# Designing a nanobody against an EfeO-type cupredoxin-like domain

How does a binder grip a surface where acidic side chains lie among small hydrophobic ones? Burying a carboxylate is costly unless a hydrogen-bond donor or positive charge replaces the water it loses, while nearby valines call for close nonpolar contact. That is the problem posed by this site, a patch of strands and loops on an EfeO-type cupredoxin-like domain-containing protein from Methylocystis echinoides.

Target sequence: MCDPAAASTTVVIEKFAFSPAEISAPVGARILFLNRDQAPHAVVGENVNGEVFHSQEHIEEDGTYSVELTTPGEIEFHCGVHSAMKGRITVSK

Starting nanobody (VHH): QVQLVESGGGLVQAEGSLRLSCLVSGDLFHIGSLGWYRQAPGKQREFVARIGSLGSIAYADSVRGRFTISKDNSKKTLYLQMGSLQPEDTAVYYCRLLDLYEYWGQGTQVTVSS

The two are predicted to dock like this:
Amino acid sequence: MCDPAAASTTVVIEKFAFSPAEISAPVGARILFLNRDQAPHAVVGENVNGEVFHSQEHIEEDGTYSVELTTPGEIEFHCGVHSAMKGRITVSK
Amino acid sequence: QVQLVESGGGLVQAEGSLRLSCLVSGDLFHIGSLGWYRQAPGKQREFVARIGSLGSIAYADSVRGRFTISKDNSKKTLYLQMGSLQPEDTAVYYCRLLDLYEYWGQGTQVTVSS
């Protein structure tokens, strides 16, 4: 699904935080997580249907992880390594 | 290491109620997403309900309005109050904690007779 016109949003992981931590995007959009910290991070999230996505392993410095939004509703996500790092995606139809 | 122990399953008549409990050992109780899944014979494990890491609650459509998920932070216990039970709710119910990894309990059998 590499389409130059496809909707996408980048979440930067920096200073032990997601930026932005609150995202709104339509169904079909992709969220790209980019780690700018030297420390490794992880992304674990869950939609309203209990479908889980996670960056299986750590996202190293300058590494990326992406997820496609398939279900309208709220997604909560966090860093599995640093529990205080949390965020939310609101997926619109 | 975290352990999840379910209890409260059993045999119940249709339209009856049960309350499941899941005791979570360790501090991960406060960090991750907590949820209930179930697996009926011959079917894949399916989502039932969760309390997310930010505290939001979601239910599968098949149980919305009948089941209520809750937790007691002081007891590190996750609950599932199941009402208006039907034979189709018969399954092994699993407690799950989602952090970096998924942690699962052993399951507790719920059987709903007609």
């Amino acid at each position: 699904m590499c389409d130059p016109a496809a909707a996408s949003t980048t979440v930067v992981i920096e200073k032990f935080a997601f930026s932005p931590a609150e995202i709104s995007a339509p169904v079909g959009a992709r969220i790209l997580f980019l780690n700018r910290d030297q420390a490794p991070h992880a992304v674990v999230g869950e939609n309203v249907n209990g479908e889980v996505f996670h960056s299986q392993e750590h996202i190293e410095e300058d590494g990326t992880y992406s997820v496609e939004l398939t279900t309208p509703g709220e997604i909560e996500f966090h860093c599995g390594v640093h529990s205080a790092m949390k965020g939310r995606i609101t997926v619109s139809k | 290491q975290v352990q999840l122990v379910e209890s409260g399953g059993g045999l119940v008549q249709a339209e009856g109620s049960l309350r499941l409990s899941c005791l979570v050992s360790g501090d991960l109780f406060h960090i991750g997403s907590l949820g209930w899944y179930r697996q009926a014979p011959g079917k894949q494990r399916e989502f039932v309900a969760r309390i997310g890491s930010l505290g939001s609650i979601a239910y599968a459509d098949s149980v919305r309005g009948r089941f209520t998920i809750s937790k007691d932070n002081s007891k590190k216990t996750l609950y599932l109050q199941m009402g208006s039970l039907q034979p189709e709710d018969t399954a092994v119910y699993y407690c799950r904690l989602l952090d970096l990894y998924e942690y699962w309990g052993q399951g507790t059998q719920v059987t709903v007779s007609s």

All structures and outcomes here come from a prediction model, and real binding may differ. Residues are numbered sequentially along each chain, without an antibody numbering scheme. Every change is in the binder, and each trial is compared with the parent sequence, the best design up to that point.

## Trial 1: S53V

Q: The starting design has no reliable pose, so S53 in CDR2 has no defined partner. What does valine do there?

A: Predicted affinity rises sharply, and S53V becomes the parent sequence. A defined complex appears, with binder V53 making backbone hydrogen bonds to target E76 and K86 and packing against target E76 and H78. Valine favors an extended backbone, so it may shape CDR2 to meet the target's strands while adding nonpolar contact.

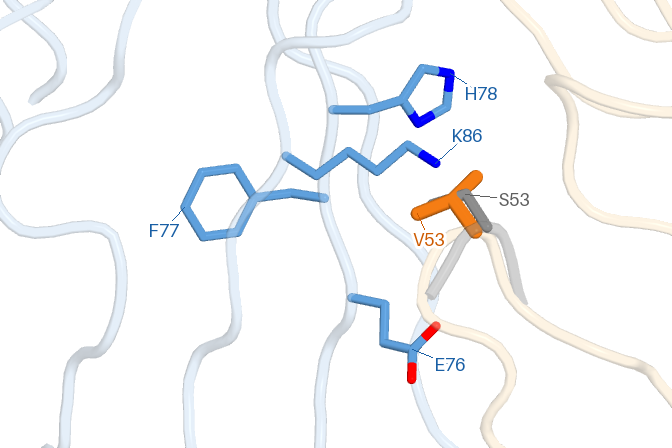
S53V near target E76, F77, H78 and K86, with the old side chain gray, the new one orange and target residues blue. The close-ups each come from a single predicted structure, whose polar contacts are dashed; the text goes by what most predictions agree on, which may be fewer bonds.

## Trial 2: Y101H

Q: Y101 in CDR3 lies against target E57 and hydrogen-bonds to it. How does histidine compare?

A: The prediction is essentially unchanged, and the parent sequence stays. Binder H101 keeps both interactions, which suggests that either polar ring can serve this glutamate.

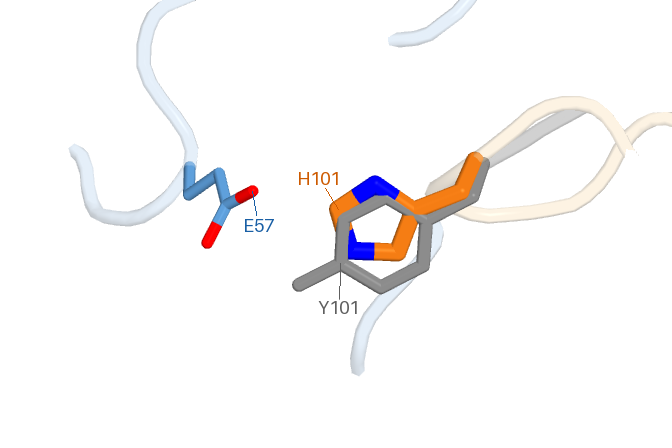
Y101H beside target E57.

## Trial 3: R50H/G55A/L98R

Q: In CDR2, R50 packs and forms a salt bridge with target E46 and hydrogen-bonds to the backbone of target N47, while G55 grazes target E76. L98 in CDR3 rests on target V44, E46 and V52. What follows when all three change?

A: The variant falls far behind in the prediction and is set aside. It has no dependable pose. Histidine lacks arginine's reach and steady charge, and binder R98 brings a charge toward two target valines, but the effects cannot be separated here.

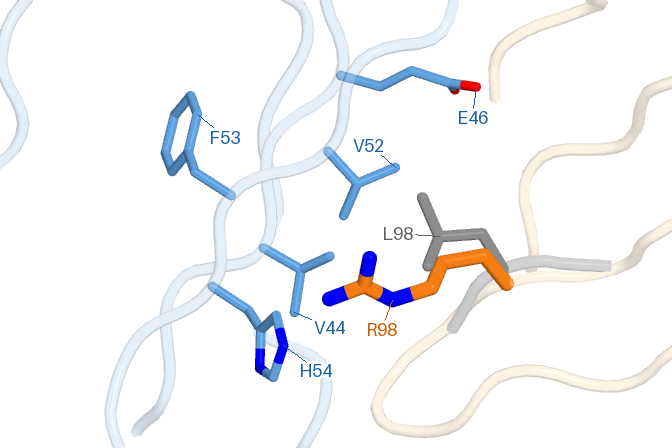
L98R laid onto the parent's pose, near target V44, E46 and V52.

## Trial 4: R50G/G55K/A58V

Q: In CDR2, R50 pairs with target E46, G55 skims target E76, and A58 sits against target V48. How do glycine, lysine and valine fare in their places?

A: The design is predicted to bind much worse and is dropped. The model cannot place it confidently. Losing the arginine's salt bridge is a plausible cause, though either enlarged side chain could also interfere.

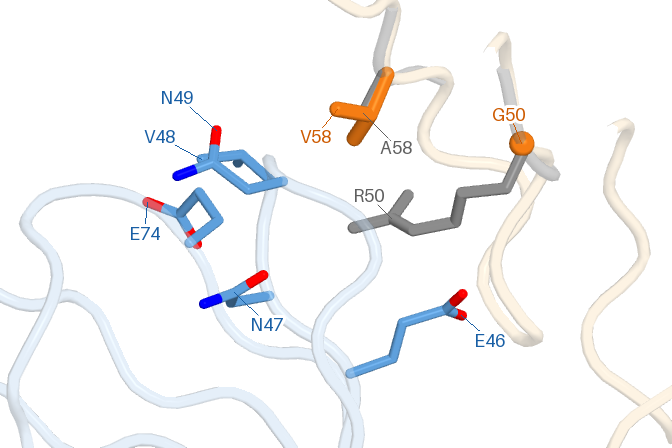
R50G and A58V laid onto the parent's pose, near target E46, N47 and V48.

## Trial 5: S33R/V53L/E102D

Q: S33 in CDR1 hydrogen-bonds to target E46, V53 lies on target E76 and H78, and E102 in CDR3 brushes target V52. What is the effect of these three replacements?

A: The modelled interface deteriorates severely, so the parent sequence is kept. No clear pose survives. Arginine complements glutamate in charge but may not fit a serine's space, and leucine lacks valine's branching next to the backbone. No single change can be blamed.

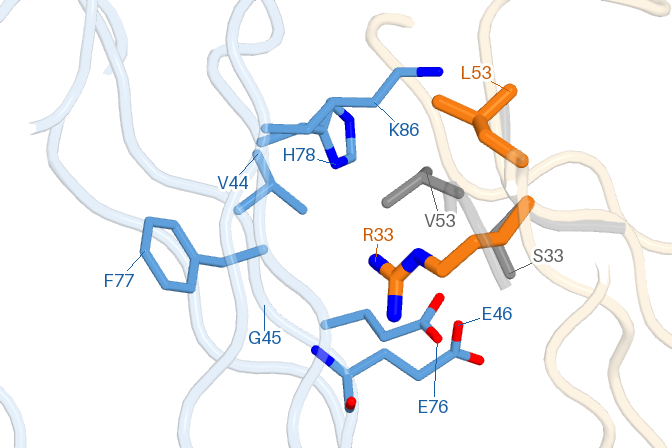
V53L and S33R laid onto the parent's pose, near target E46, E76, H78 and K86.

## Trial 6: D99N

Q: D99 in CDR3 makes a backbone hydrogen bond to target H78. What happens with its neutral counterpart, asparagine?

A: Predicted affinity falls steeply, and the change is rejected. Binder N99 loses that bond and packs on target G80, while binder L100 loses its own contact with that glycine. The loop seems to shift, but the contacts do not explain so large a penalty.

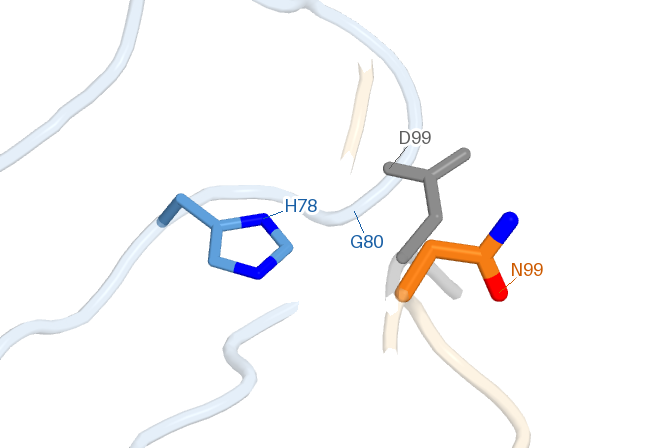
D99N near target H78 and G80.

## Trial 7: S33E

Q: The hydroxyl of binder S33 is a hydrogen-bond partner for target E46. How does glutamate do in this spot?

A: It comes out far behind in the prediction and is not kept. The binder no longer has a trustworthy pose. A small donor has probably given way to a longer, negative side chain that repels target E46.

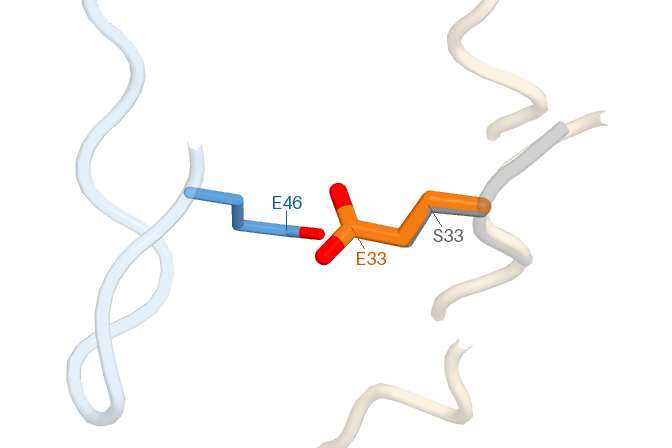
S33E laid onto the parent's pose, beside target E46.

## Trial 8: R50M

Q: Binder R50 offers packing and a salt bridge to target E46, plus a hydrogen bond to the backbone of target N47. What does long, uncharged methionine give?

A: Predicted binding is much weaker, and the parent sequence stands. With this change alone, the confident pose disappears. Methionine can pack but cannot supply the charge or donate the hydrogen bond, so arginine's polar tip likely matters most.

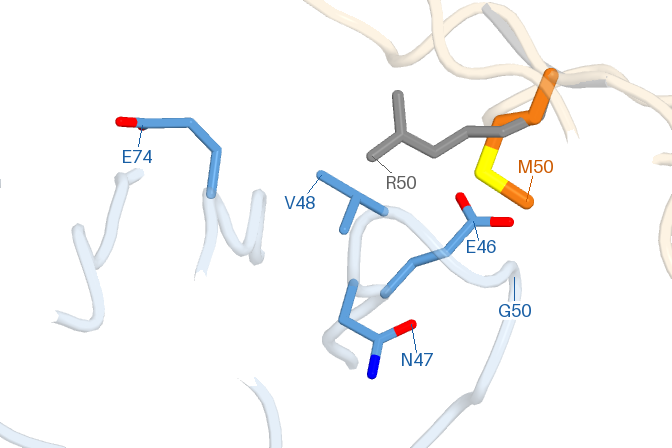
R50M laid onto the parent's pose, near target E46, N47 and V48.

## Trial 9: V53I/S56D/L100F

Q: In CDR2, V53 lies on target E76 and H78, and S56 hydrogen-bonds to target E76 through both backbone and side chain. L100 in CDR3 touches target G80. How does this trio of changes fare?

A: The modelled interface deteriorates greatly, and none is carried forward. Binder I53 keeps its backbone bonds and adds target F77, while binder F100 spreads over target A42, V44, H54, Q56, E57 and G80. Binder D56 gains a salt bridge with target R88 but puts its negative charge near target E76, and binder D99 loses its bond to target H78. Repulsion or a displaced CDR3 may outweigh the extra packing.

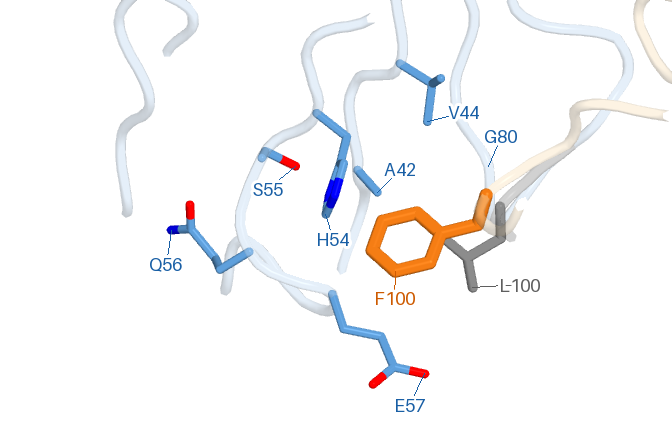
L100F among target A42, V44, H54, Q56, E57 and G80.

## Trial 10: L98R

Q: Binder L98 covers target V44, E46 and V52, a patch both nonpolar and acidic. What does arginine do as the only change?

A: The variant is predicted to bind far worse and is discarded. Its placement becomes uncertain. Despite the nearby glutamate, this position appears to need nonpolar packing against the valines. This change could by itself account for trial 3.

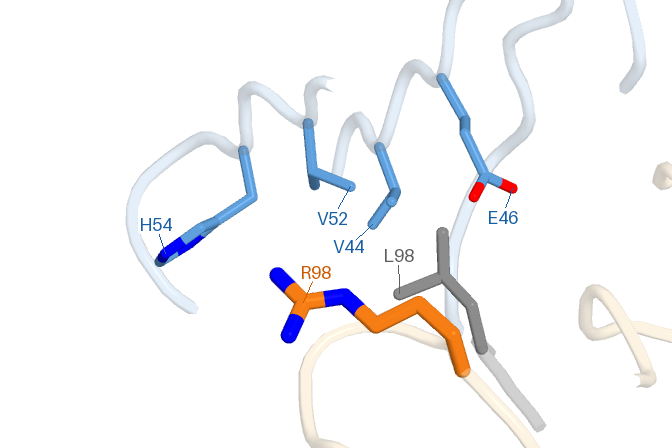
L98R near target V44, E46, V52 and H54.

## Trial 11: I31H/D99L/Y101H

Q: I31 in CDR1 packs against target S83. In CDR3, D99 bonds through its backbone to target H78, and Y101 engages target E57. What comes of changing them together?

A: The design comes out ahead in the prediction and becomes the parent sequence, retaining V53. All three new residues keep their predecessors' contacts, and binder V53 gains packing on target K86. Y101H was neutral alone, which hints at the other two changes without isolating either. Removing an acid near an acidic surface could help, but D99N did so too and fell behind, so charge alone is not the explanation.

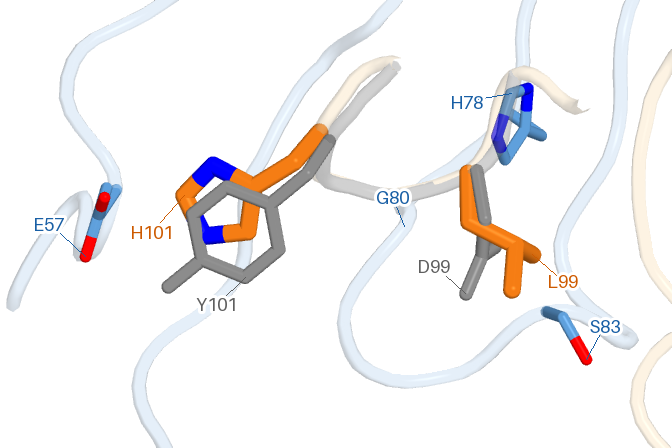
D99L and Y101H near target E57, H78, G80 and S83.

## Trial 12: L28G/H30E/E102V

Q: L28 and H30 in CDR1 make no lasting target contact, and E102 in CDR3 only brushes target V52. What do these changes bring?

A: Predicted affinity holds about level, and the parent sequence remains. None of the new residues touches the target steadily, and binder H101 stops packing on target E57. These positions probably lie too far out to matter much.

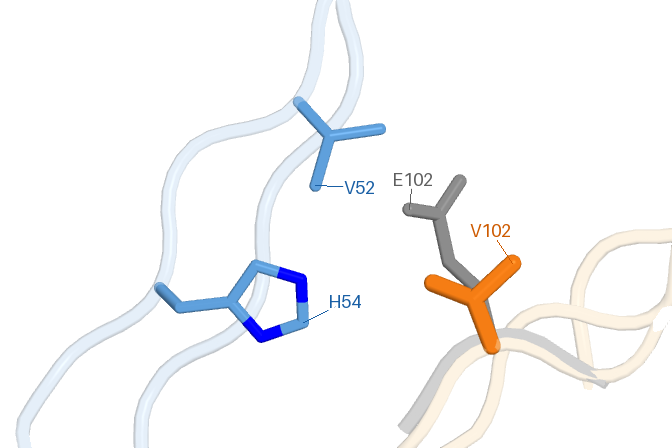
E102V near target V52 and H54.

## Trial 13: F29A

Q: F29 in CDR1 has no steady partner on the target. What happens when its ring is removed?

A: The two designs are about even in the prediction, and the change is not adopted. Binder A29 has no steady contact either, so the ring seems unnecessary for this modelled pose.

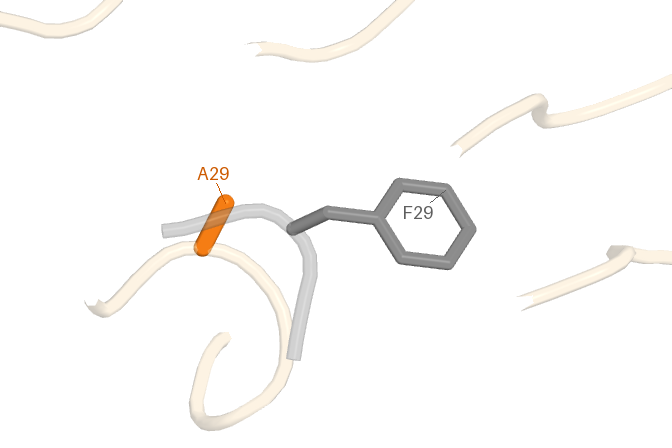
F29A, with no target residue close enough to be drawn.

## Trial 14: E102V

Q: Binder E102 makes glancing contact with target V52. How does valine fare on its own?

A: The modelled interface is about as good as before, and the parent sequence is retained. Binder V102 finds no steady contact, and binder L99 loses its backbone bond to target H78. Evidently that bond can go without a clear penalty, so its loss is an incomplete explanation for trials 6 and 9.

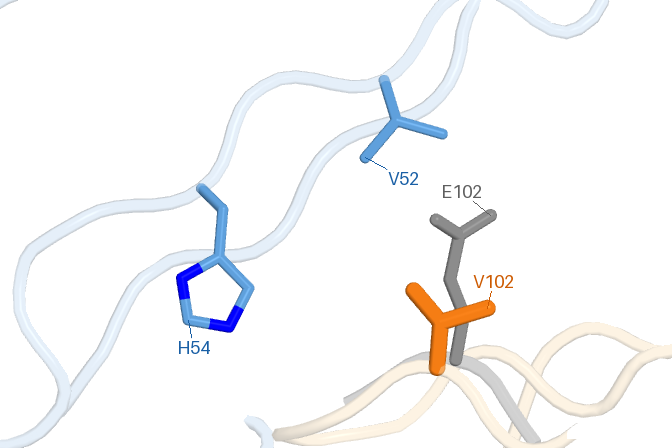
E102V beside target V52 and H54.

## Trial 15: H31R/R50L/L98I

Q: Binder H31 rests on target S83, binder R50 pairs with target E46, and binder L98 covers target V44, E46 and V52. What is the result of replacing all three?

A: Predicted affinity drops heavily, and the variant is set aside. No convincing pose emerges. Like methionine in trial 8, leucine cannot make the salt bridge, which may suffice as a cause and leaves the other two changes unjudged.

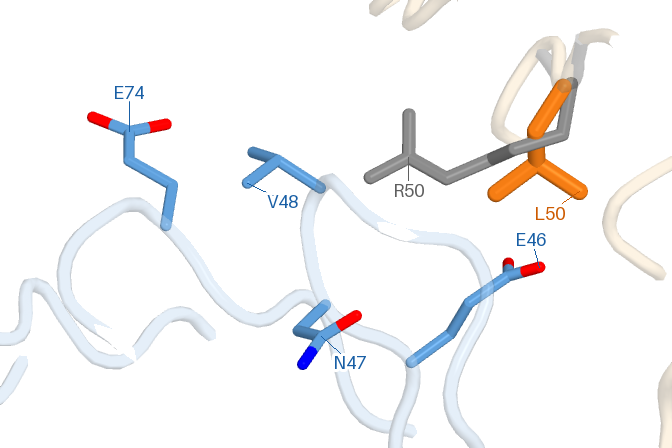
R50L laid onto the parent's pose, near target E46, N47 and V48.

## Trial 16: R50M/V53S/L99K

Q: Binder R50 engages target E46 and N47, binder V53 lies on target E76, H78 and K86, and binder L99 bonds to target H78. How does this combination perform?

A: It trails far behind in the prediction and is dropped. The model finds no reliable arrangement. Binder M50 and S53 have each already appeared in a design without a clear pose, so little can be learned about L99K.

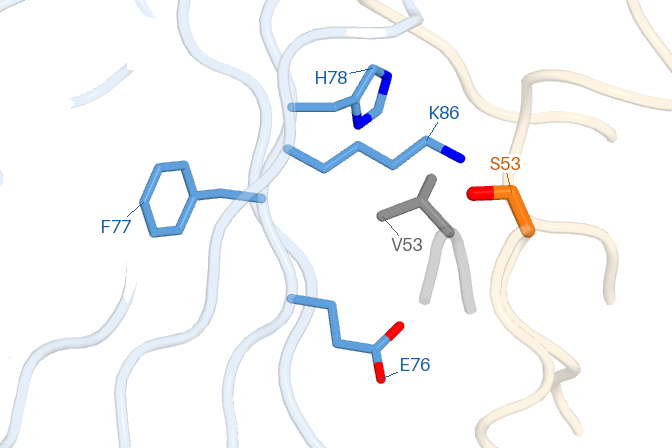
V53S laid onto the parent's pose, near target E76, F77, H78 and K86.

## Trial 17: G52A/G55D/S56T

Q: In CDR2, G52 lightly touches target E46 and E76, G55 grazes target E76, and S56 hydrogen-bonds to it through backbone and side chain. What do slightly larger residues do?

A: The design is predicted to bind worse, and the parent sequence stays. Binder A52 now packs on target E76, and binder D55 still just grazes it. Binder T56 keeps the side-chain bond but loses the backbone one. Replacing two glycines may strain the turn, and the added acid may contribute.

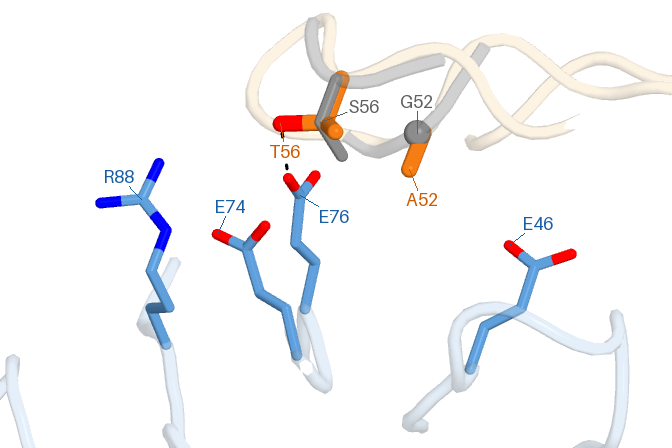
S56T and G52A near target E46, E74, E76 and R88.

## Trial 18: R50N/L99Y/L100I

Q: Binder R50 pairs with target E46, and binder L99 bonds to target H78. Binder L100 packs against target E57, G80 and V81. What follows from these replacements?

A: The modelled interface deteriorates sharply, and the changes are not kept. The pose is no longer well defined. Asparagine can donate hydrogen bonds but is short and neutral, so the missing arginine is again a suspect, possibly alongside a reshaped CDR3.

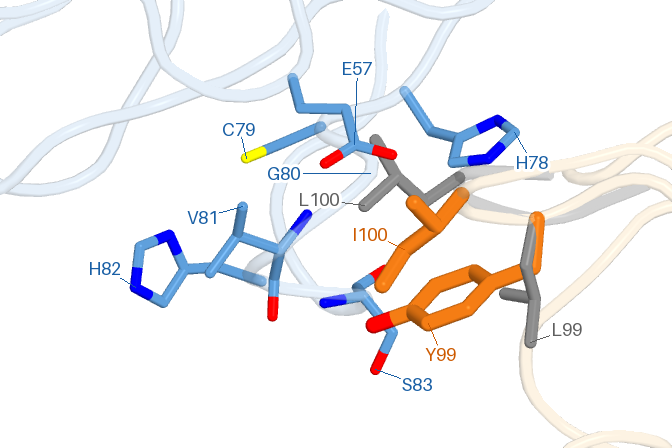
L99Y and L100I near target E57, H78, G80 and V81.

## Trial 19: S33D/S56R/L99G

Q: Binder S33 and S56 hydrogen-bond to target E46 and E76 respectively, and the backbone of binder L99 bonds to target H78. What do aspartate, arginine and glycine do there?

A: Predicted binding is far poorer, and the parent sequence is unchanged. The model settles on no credible pose. Aspartate may repel target E46, as inferred for S33E, though a bulky arginine or a more flexible CDR3 could also be responsible.

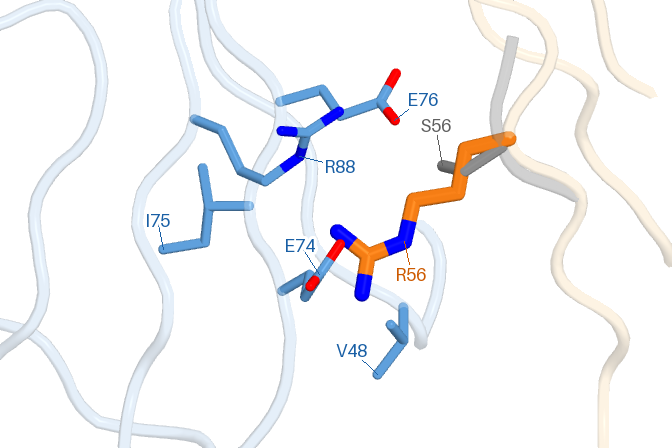
S56R laid onto the parent's pose, near target V48, E74, E76 and R88.

## The resulting design: I31H/S53V/D99L/Y101H

The best design comes from trial 11. It has a confident modelled interface and is predicted to bind far better than the start.

Final sequence: QVQLVESGGGLVQAEGSLRLSCLVSGDLFHHGSLGWYRQAPGKQREFVARIGVLGSIAYADSVRGRFTISKDNSKKTLYLQMGSLQPEDTAVYYCRLLLLHEYWGQGTQVTVSS

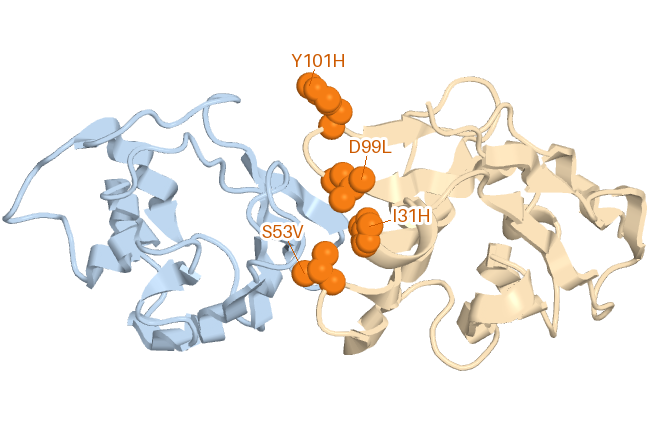
The final complex, with the target pale blue, the binder pale orange and side chains that differ from the start as orange spheres.

## What this target wants from a binder

The predictions favor positive charges and hydrogen-bond donors around target E46, supplied by binder R50, S33 and the untested R96. They also favor a nonpolar side chain, binder L98, over target V44 and V52.

Along target E76 and K86, they favor a CDR2 that hydrogen-bonds through its backbone, with valine at binder position 53 supported by binder L54 and S56. In CDR3, binder L100 covers target G80 and V81, and a polar ring at 101 suits target E57. Binder H31 and L99 are favored only as part of a combination. Framework residues Y37 and F47, never varied, contact the target around G50, while binder positions 28 to 30 and 102 appear tolerant.

The predictions argue against removing binder R50, placing an acid at 33, or introducing arginine at 98 or asparagine at 99. Less certainly, they disfavor added acid or bulk in the CDR2 turn facing target E76.